# Reading a nanobody interface, residue by residue

The target is a transcriptional repressor from unclassified Candidatus Epulonipiscium.

Target sequence: MAYNTKNRQQLLEIIKSQKDRYIAIDEIHAALEKQNIKMSLSTIYRYIDYLQEENLVSQYIDVNDKKSYFRYIGDNPDCKQHLHLKCTQCGITIHLPPDTLNQDNIQDFKIEYNSSIINGICKNCQ

Starting nanobody binder, numbered sequentially along its chain: QVQLVETGGGLVQPGGSLRLSCTASGFDLIRYQMTWYRQAPGKQRELVAVISPGGGRTNYTDSVRGRFTISRDNTKNMVYLQMNSLKPEDTAVYYCNVFGDTSWGQGTQVTVSS

Predicted complex (target, then binder):
């Protein structure tokens, strides 16, 4: 169990403030620096690894840049059951309603809704 | 300019050990989830291990779990695969890659003679 410091609390609040948006490590780091909190990328990732083990944060790996992005998922069951659509042109991300995919399994894969993203092109970018 | 280079392969007897290294140049590994894959002759490339950008979360394919350990040193821009208790079925070319990337380097040959 990690220490709960002011700096780690503020890191968590930065991630939570993004609501349903996935945030990259560089954005987290920049937000901490704006608050005069010095935290190395290694330290940030160590705490994020802890948050993922606690099921408070989910990871998405972008198909274009291959980088890891993170979103707060907390204990809210509704947030953990929503798939997201992401426009690969402009980056807009929306929630799909619950039960949009009426299948818990596809091709013997159990769908992990809180860490899955469906990529597409939104109407404005078509 | 951007490169991942695998080293450390070789010939080893069953039960032996090898440590593979992956060196990145031209970019910083710390932002990426990293993988090891392998490809045996006549088979499709398969995932072996994955490690989170911070190094604290790892996962393995079942056939290597408990025998192989993935690790990383972000200050040296390197990823490692410690392979213990090697078996003939581990014979393959091993590749290091950024998770989700479809471009592959030359890899490093591991041969377990039996």
């Amino acid at each position: 169990m990690a220490y709960n410091t002011k700096n780690r609390q503020q890191l968590l609040e930065i991630i939570k403030s993004q609501k349903d948006r996935y945030i990259a490590i560089d954005e987290i780091h920049a937000a901490l620096e704006k608050q005069n909190i010095k935290m190395s990328l290694s330290t940030i990732y160590r705490y994020i690894d802890y948050l993922q083990e606690e099921n408070l944060v989910s990871q998405y790996i972008d198909v274009n840049d291959k980088k890891s992005y993170f979103r707060y998922i907390g204990d809210n069951p509704d947030c953990k059951q929503h798939l997201h659509l992401k426009c690969t042109q402009c980056g807009i991300t929306i929630h799909l309603p619950p039960d949009t995919l009426n299948q818990d399994n596809i091709q013997d894969f159990k769908i992990e809704y809180n860490s899955s993203i469906i990529n597409g092109i939104c109407k404005n970018c078509q | 300019q951007v490169q991942l280079v695998e080293t450390g392969g070789g010939l080893v007897q069953p039960g032996g050990s090898l440590r593979l290294s992956c060196t990145a140049s031209g970019f910083d590994l710390i932002r990426y989830q990293m993988t090891w894959y392998r490809q045996a002759p006549g088979k499709q490339r398969e995932l072996v291990a994955v490690i989170s950008p911070g190094g604290g979360r790892t996962n393995y394919t079942d056939s290597v779990r408990g025998r192989f350990t993935i690790s990383r040193d972000n200050t040296k821009n390197m990823v490692y695969l410690q392979m213990n208790s090697l078996k003939p079925e581990d014979t393959a070319v091993y590749y290091c890659n950024v998770f989700g990337d479809t471009s592959w380097g030359q890899g490093t040959q591991v041969t377990v003679s039996s």

All structures and outcomes here are computed predictions, plausible but not verified by measurement.

## 1. Position 53

What happens with tryptophan in place of Pro53, in the binder's CDR2 loop?

Prediction: The modelled interface deteriorates sharply, and the starting design remains the running best. Proline rests against Tyr45 on a target helix, whereas the mutant cannot be placed reliably. The large indole ring may not fit where the compact proline sits.

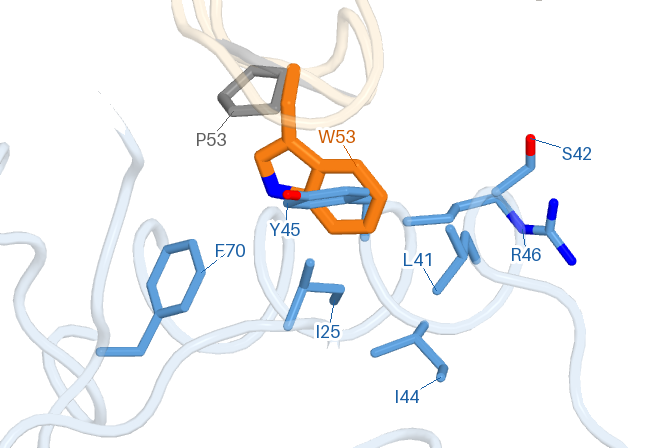
Tryptophan (orange) in place of Pro53 (gray), overlaid on the earlier pose, with target residues including Leu41, Tyr45 and Arg46 in blue. Here and below, any dashes link polar atoms that lie close in one sampled model; the description keeps to bonds found in a majority of the models.

## 2. Position 52

How does the binder fare with asparagine in place of Ser52, in CDR2?

Prediction: The modelled interface is essentially unchanged, so serine stays. Either residue hydrogen-bonds to target Asp49, suggesting that both small, neutral donors suit this carboxylate.

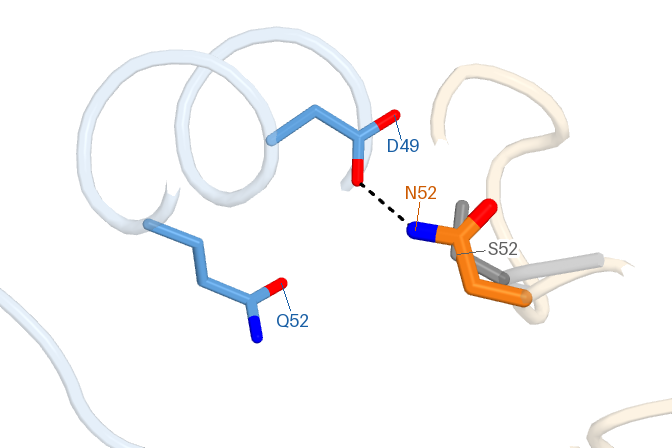
Asparagine in place of Ser52, beside target Asp49 and Gln52.

## 3. Position 30

What follows from aspartate in place of Ile30, in the binder's CDR1?

Prediction: The modelled interface deteriorates greatly, and the replacement is dropped. Isoleucine lies against target Leu41 and Tyr45, and its backbone hydrogen-bonds to that tyrosine. The mutant has no dependable pose, plausibly because burying a charge against these largely nonpolar side chains is costly.

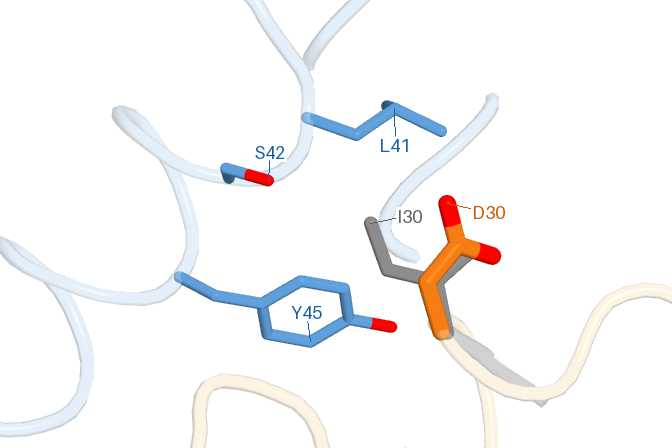
Aspartate in place of Ile30, overlaid on the earlier pose near target Leu41, Ser42 and Tyr45.

## 4. Position 31

What is the effect of tyrosine in place of Arg31, in CDR1?

Prediction: The modelled interface improves greatly, and this mutant becomes the running best. Arginine forms a salt bridge with target Asp26 but also brings its positive charge close to target Lys67. Tyrosine still touches both, hydrogen-bonds to Asp26, and reaches target Ile25 and Leu41 as well. Added hydrophobic packing and relief from repulsion probably outweigh the lost salt bridge.

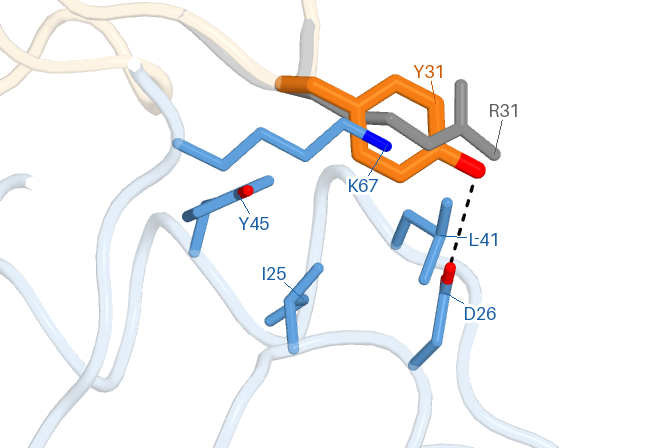
Tyrosine in place of Arg31, with the old binder overlaid on the new pose near target Ile25, Asp26, Leu41 and Lys67.

## 5. Position 28

What does glutamate in place of Asp28 do in CDR1?

Prediction: The modelled interface holds about level, and aspartate is retained. Neither acid makes a lasting contact with the target, which likely explains why the extra length matters little.

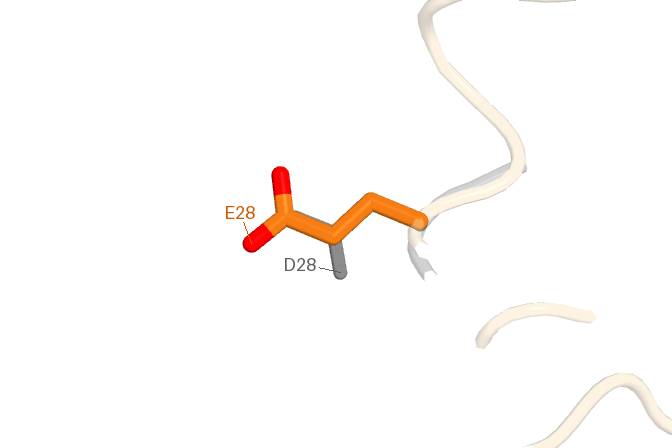
Glutamate in place of Asp28, with no target residue near enough to draw.

## 6. Position 31

How does the running best respond to asparagine in place of Tyr31?

Prediction: Its modelled interface deteriorates severely, so tyrosine stays. The aromatic side chain spans target Ile25, Asp26, Leu41 and Lys67, while the mutant's placement is uncertain. Asparagine can form hydrogen bonds, but it presumably lacks the reach and nonpolar surface to cover this patch.

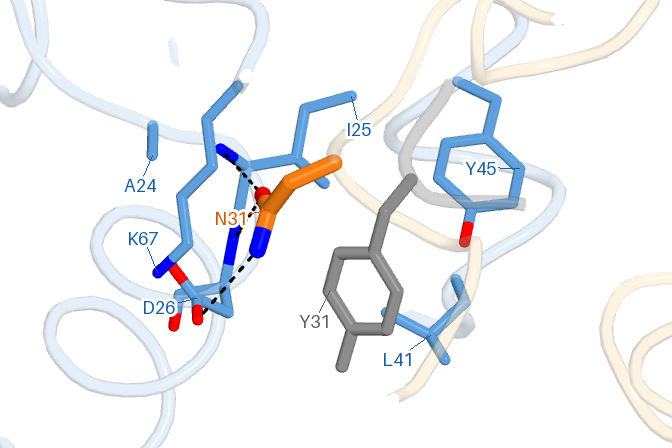
Asparagine in place of Tyr31, near target Ile25, Asp26, Leu41 and Lys67.

## 7. Position 98

What happens with isoleucine in place of Val98, in the binder's CDR3?

Prediction: The modelled interface improves, and Ile98 joins Tyr31 in the running best. Both valine and isoleucine lean on Lys66 in a target strand, so the contacts alone do not explain the gain. The extra carbon may fit more snugly along the lysine's hydrocarbon stem.

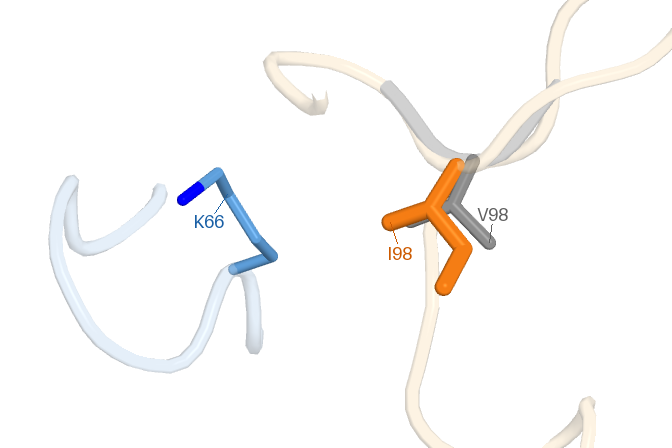
Isoleucine in place of Val98, beside target Lys66.

## 8. Position 53

With Tyr31 and Ile98 now in the binder, what does tryptophan in place of Pro53 do?

Prediction: Again the modelled interface deteriorates sharply, and proline is kept. The proline's contact with target Tyr45 gives way to a complex with no trustworthy arrangement. The same result in both backgrounds points to a local problem, perhaps excess bulk or an altered loop shape.

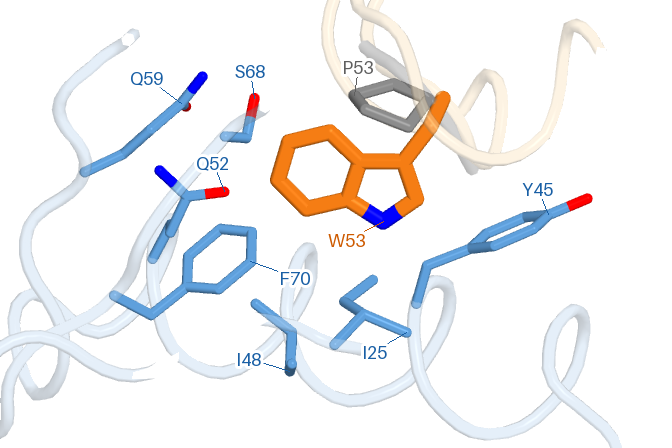
Tryptophan in place of Pro53, near target Tyr45, Ile48, Gln59, Ser68 and Phe70.

## 9. Position 32

What comes of glutamine in place of Tyr32, in CDR1?

Prediction: The modelled interface deteriorates markedly, leaving the running best as it is. Tyrosine lies against target Lys66 and Lys67, but the mutant finds no convincing position. An aromatic ring offers lysine stems a broad, flat surface that a flexible amide probably cannot supply.

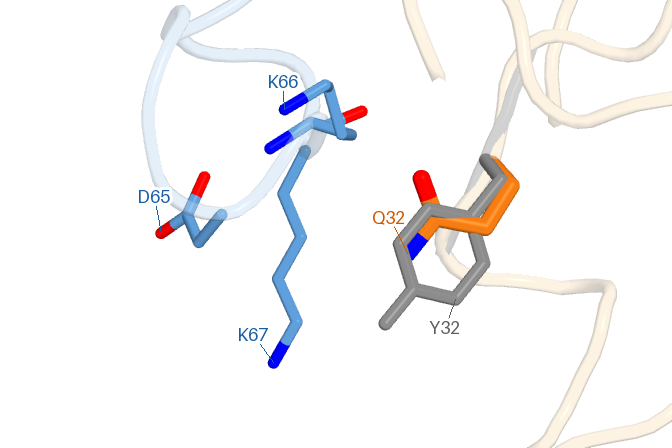
Glutamine in place of Tyr32, overlaid on the earlier pose near target Asp65, Lys66 and Lys67.

## 10. Position 33

How does the binder fare with arginine in place of Gln33, in CDR1?

Prediction: The modelled interface deteriorates greatly, so glutamine remains. Arginine preserves the contact with target Ile61 but loses glutamine's hydrogen bond to target Gln59. The backbone bond from binder Ile30 to target Tyr45 also disappears, suggesting that the longer, charged side chain shifts the loop.

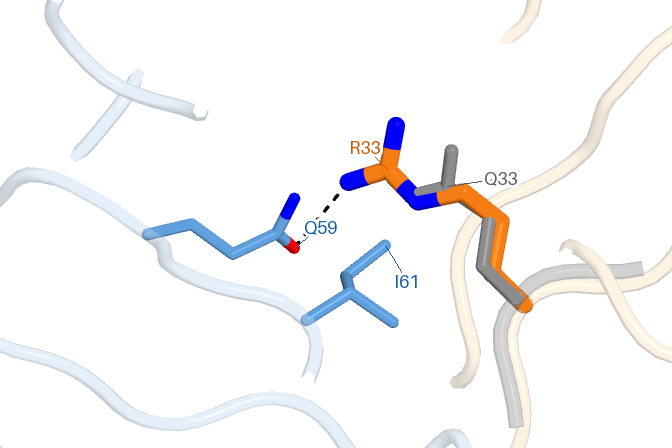
Arginine in place of Gln33, beside target Gln59 and Ile61.

## 11. Position 30

What is the effect of glutamate in place of Ile30 in the binder?

Prediction: The modelled interface deteriorates steeply, and the mutant is set aside. Isoleucine's packing against target Leu41 and Tyr45 gives way to an unreliable pose. Since aspartate behaves alike, the likely trouble is negative charge on a nonpolar patch, whatever the side chain's length.

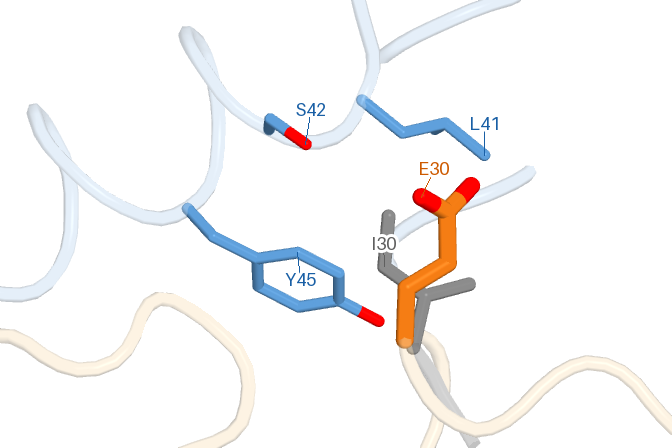
Glutamate in place of Ile30, near target Leu41, Ser42 and Tyr45.

## 12. Position 53

What follows from leucine in place of Pro53, in CDR2?

Prediction: The modelled interface deteriorates by a wide margin, and proline stays. Leucine still touches target Tyr45 and adds target Ser68, but binder Ile30 loses its backbone hydrogen bond to Tyr45. As with tryptophan, greater bulk or the loss of proline's rigidity may disturb how the binder sits. An added contact need not mean a better fit.

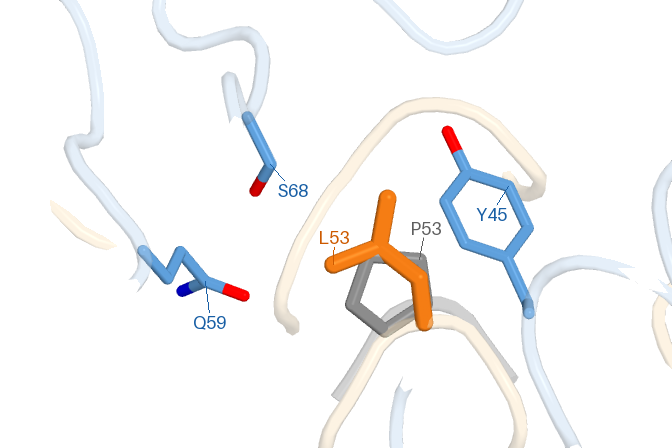
Leucine in place of Pro53, near target Tyr45, Gln59 and Ser68.

## 13. Position 52

What does lysine in place of Ser52 do in CDR2?

Prediction: The modelled interface deteriorates, so serine is retained. Lysine hydrogen-bonds to target Gln52 instead of target Asp49. Binder Gly56 also loses its backbone bond to Asp49, and binder Arg57 its contact with Gln52. Although its charge complements aspartate, lysine seems too long for a network that accommodates serine or asparagine.

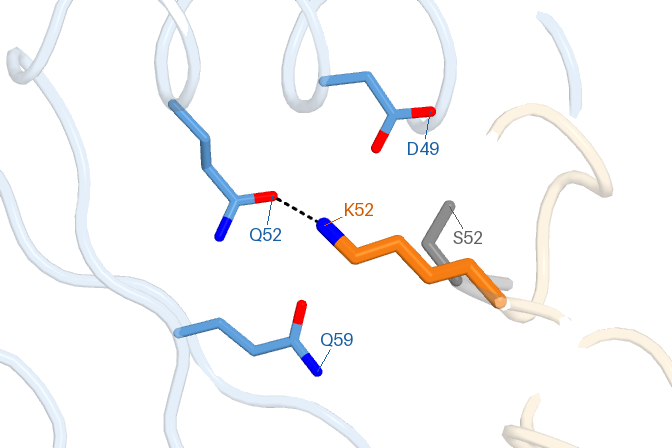
Lysine in place of Ser52, near target Asp49, Gln52 and Gln59.

## 14. Position 32

How does the running best respond to tryptophan in place of Tyr32?

Prediction: The modelled interface deteriorates heavily, and tyrosine is kept. Whereas tyrosine fits against target Lys66 and Lys67, this mutant cannot be positioned with confidence. Taken with the glutamine result, this suggests that ring size and shape matter as well as aromatic character.

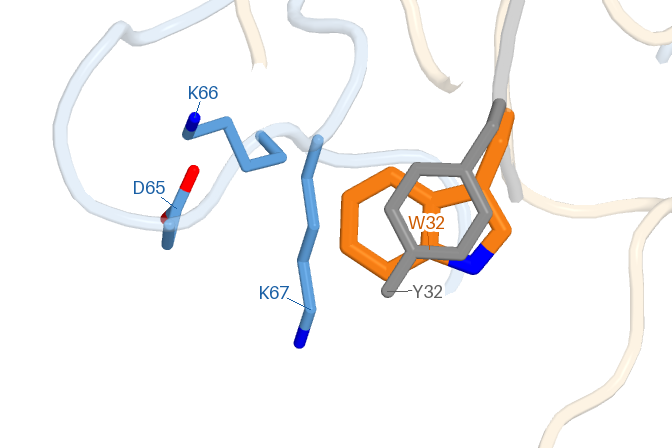
Tryptophan in place of Tyr32, near target Asp65, Lys66 and Lys67.

## 15. Position 30

What comes of valine in place of Ile30, in CDR1?

Prediction: The modelled interface improves, and Val30 is carried into the running best. Valine keeps the contacts with target Leu41 and Tyr45 and adds target Ser42, though the backbone bond to Tyr45 is gone. Asn74 in the binder's framework also gains a hydrogen bond to Ser42. A smaller side chain that is still nonpolar may let the binder settle closer to this helix.

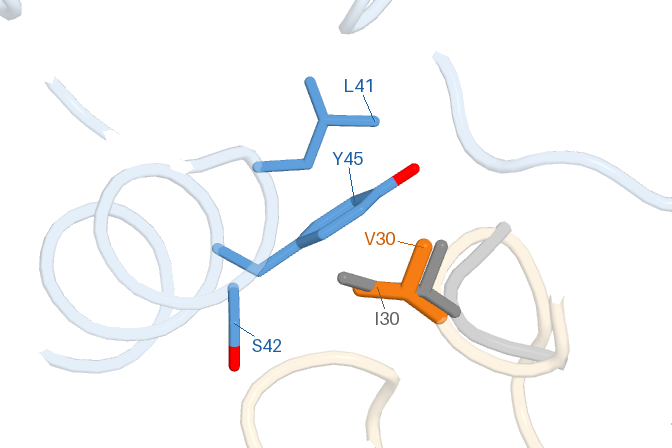
Valine in place of Ile30, near target Leu41, Ser42 and Tyr45.

## 16. Position 99

What happens with tyrosine in place of Phe99, in CDR3?

Prediction: The modelled interface stays much the same, and phenylalanine remains. Either ring rests on target Ile61, and the added hydroxyl appears to find no partner on the target.

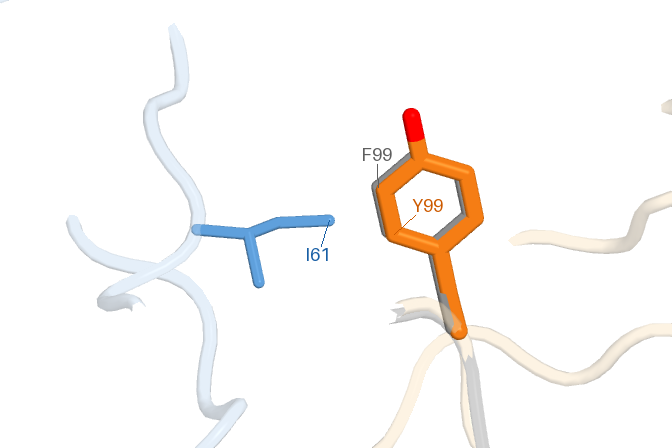
Tyrosine in place of Phe99, beside target Ile61.

## What the predictions favor

The best design overall has valine in place of Ile30, tyrosine in place of Arg31 and isoleucine in place of Val98. Its interface is confidently modelled and improves greatly on that of the starting design.

Final sequence: QVQLVETGGGLVQPGGSLRLSCTASGFDLVYYQMTWYRQAPGKQRELVAVISPGGGRTNYTDSVRGRFTISRDNTKNMVYLQMNSLKPEDTAVYYCNIFGDTSWGQGTQVTVSS

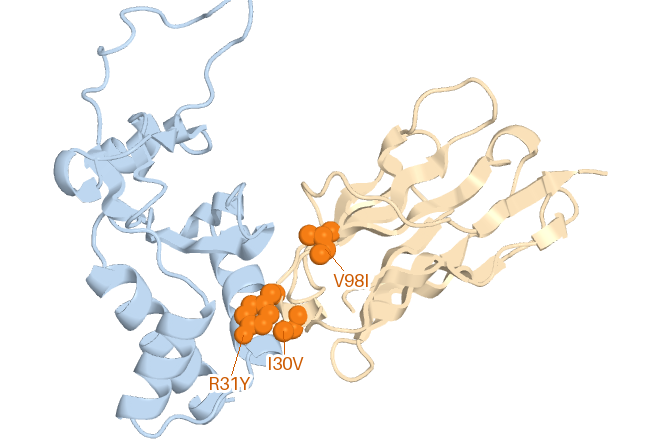
The final complex, with the target pale blue, the binder pale orange and the side chains that differ from the start as orange spheres.

In CDR1, the predictions favor a compact nonpolar residue at position 30, against target Leu41 and Tyr45. Tyrosine is preferred at 31, where it combines hydrophobic packing with a hydrogen bond to target Asp26, and at 32, against target Lys66 and Lys67. Glutamine at 33 supplies a neutral partner for target Gln59.

In CDR2, they favor a short hydrogen-bond donor at 52 for target Asp49, and proline at 53 against target Tyr45. Binder Gly56 bonds to Asp49, binder Arg57 forms a salt bridge with target Glu53, and framework Asn74 bonds to target Ser42, although no mutant tests these positions directly. In CDR3, isoleucine at 98 suits target Lys66, and either phenylalanine or tyrosine at 99 suits target Ile61.

The predictions argue against binders with acids at 30, arginine or asparagine at 31, glutamine or tryptophan at 32, long positive side chains at 33 or 52, and bulky residues at 53.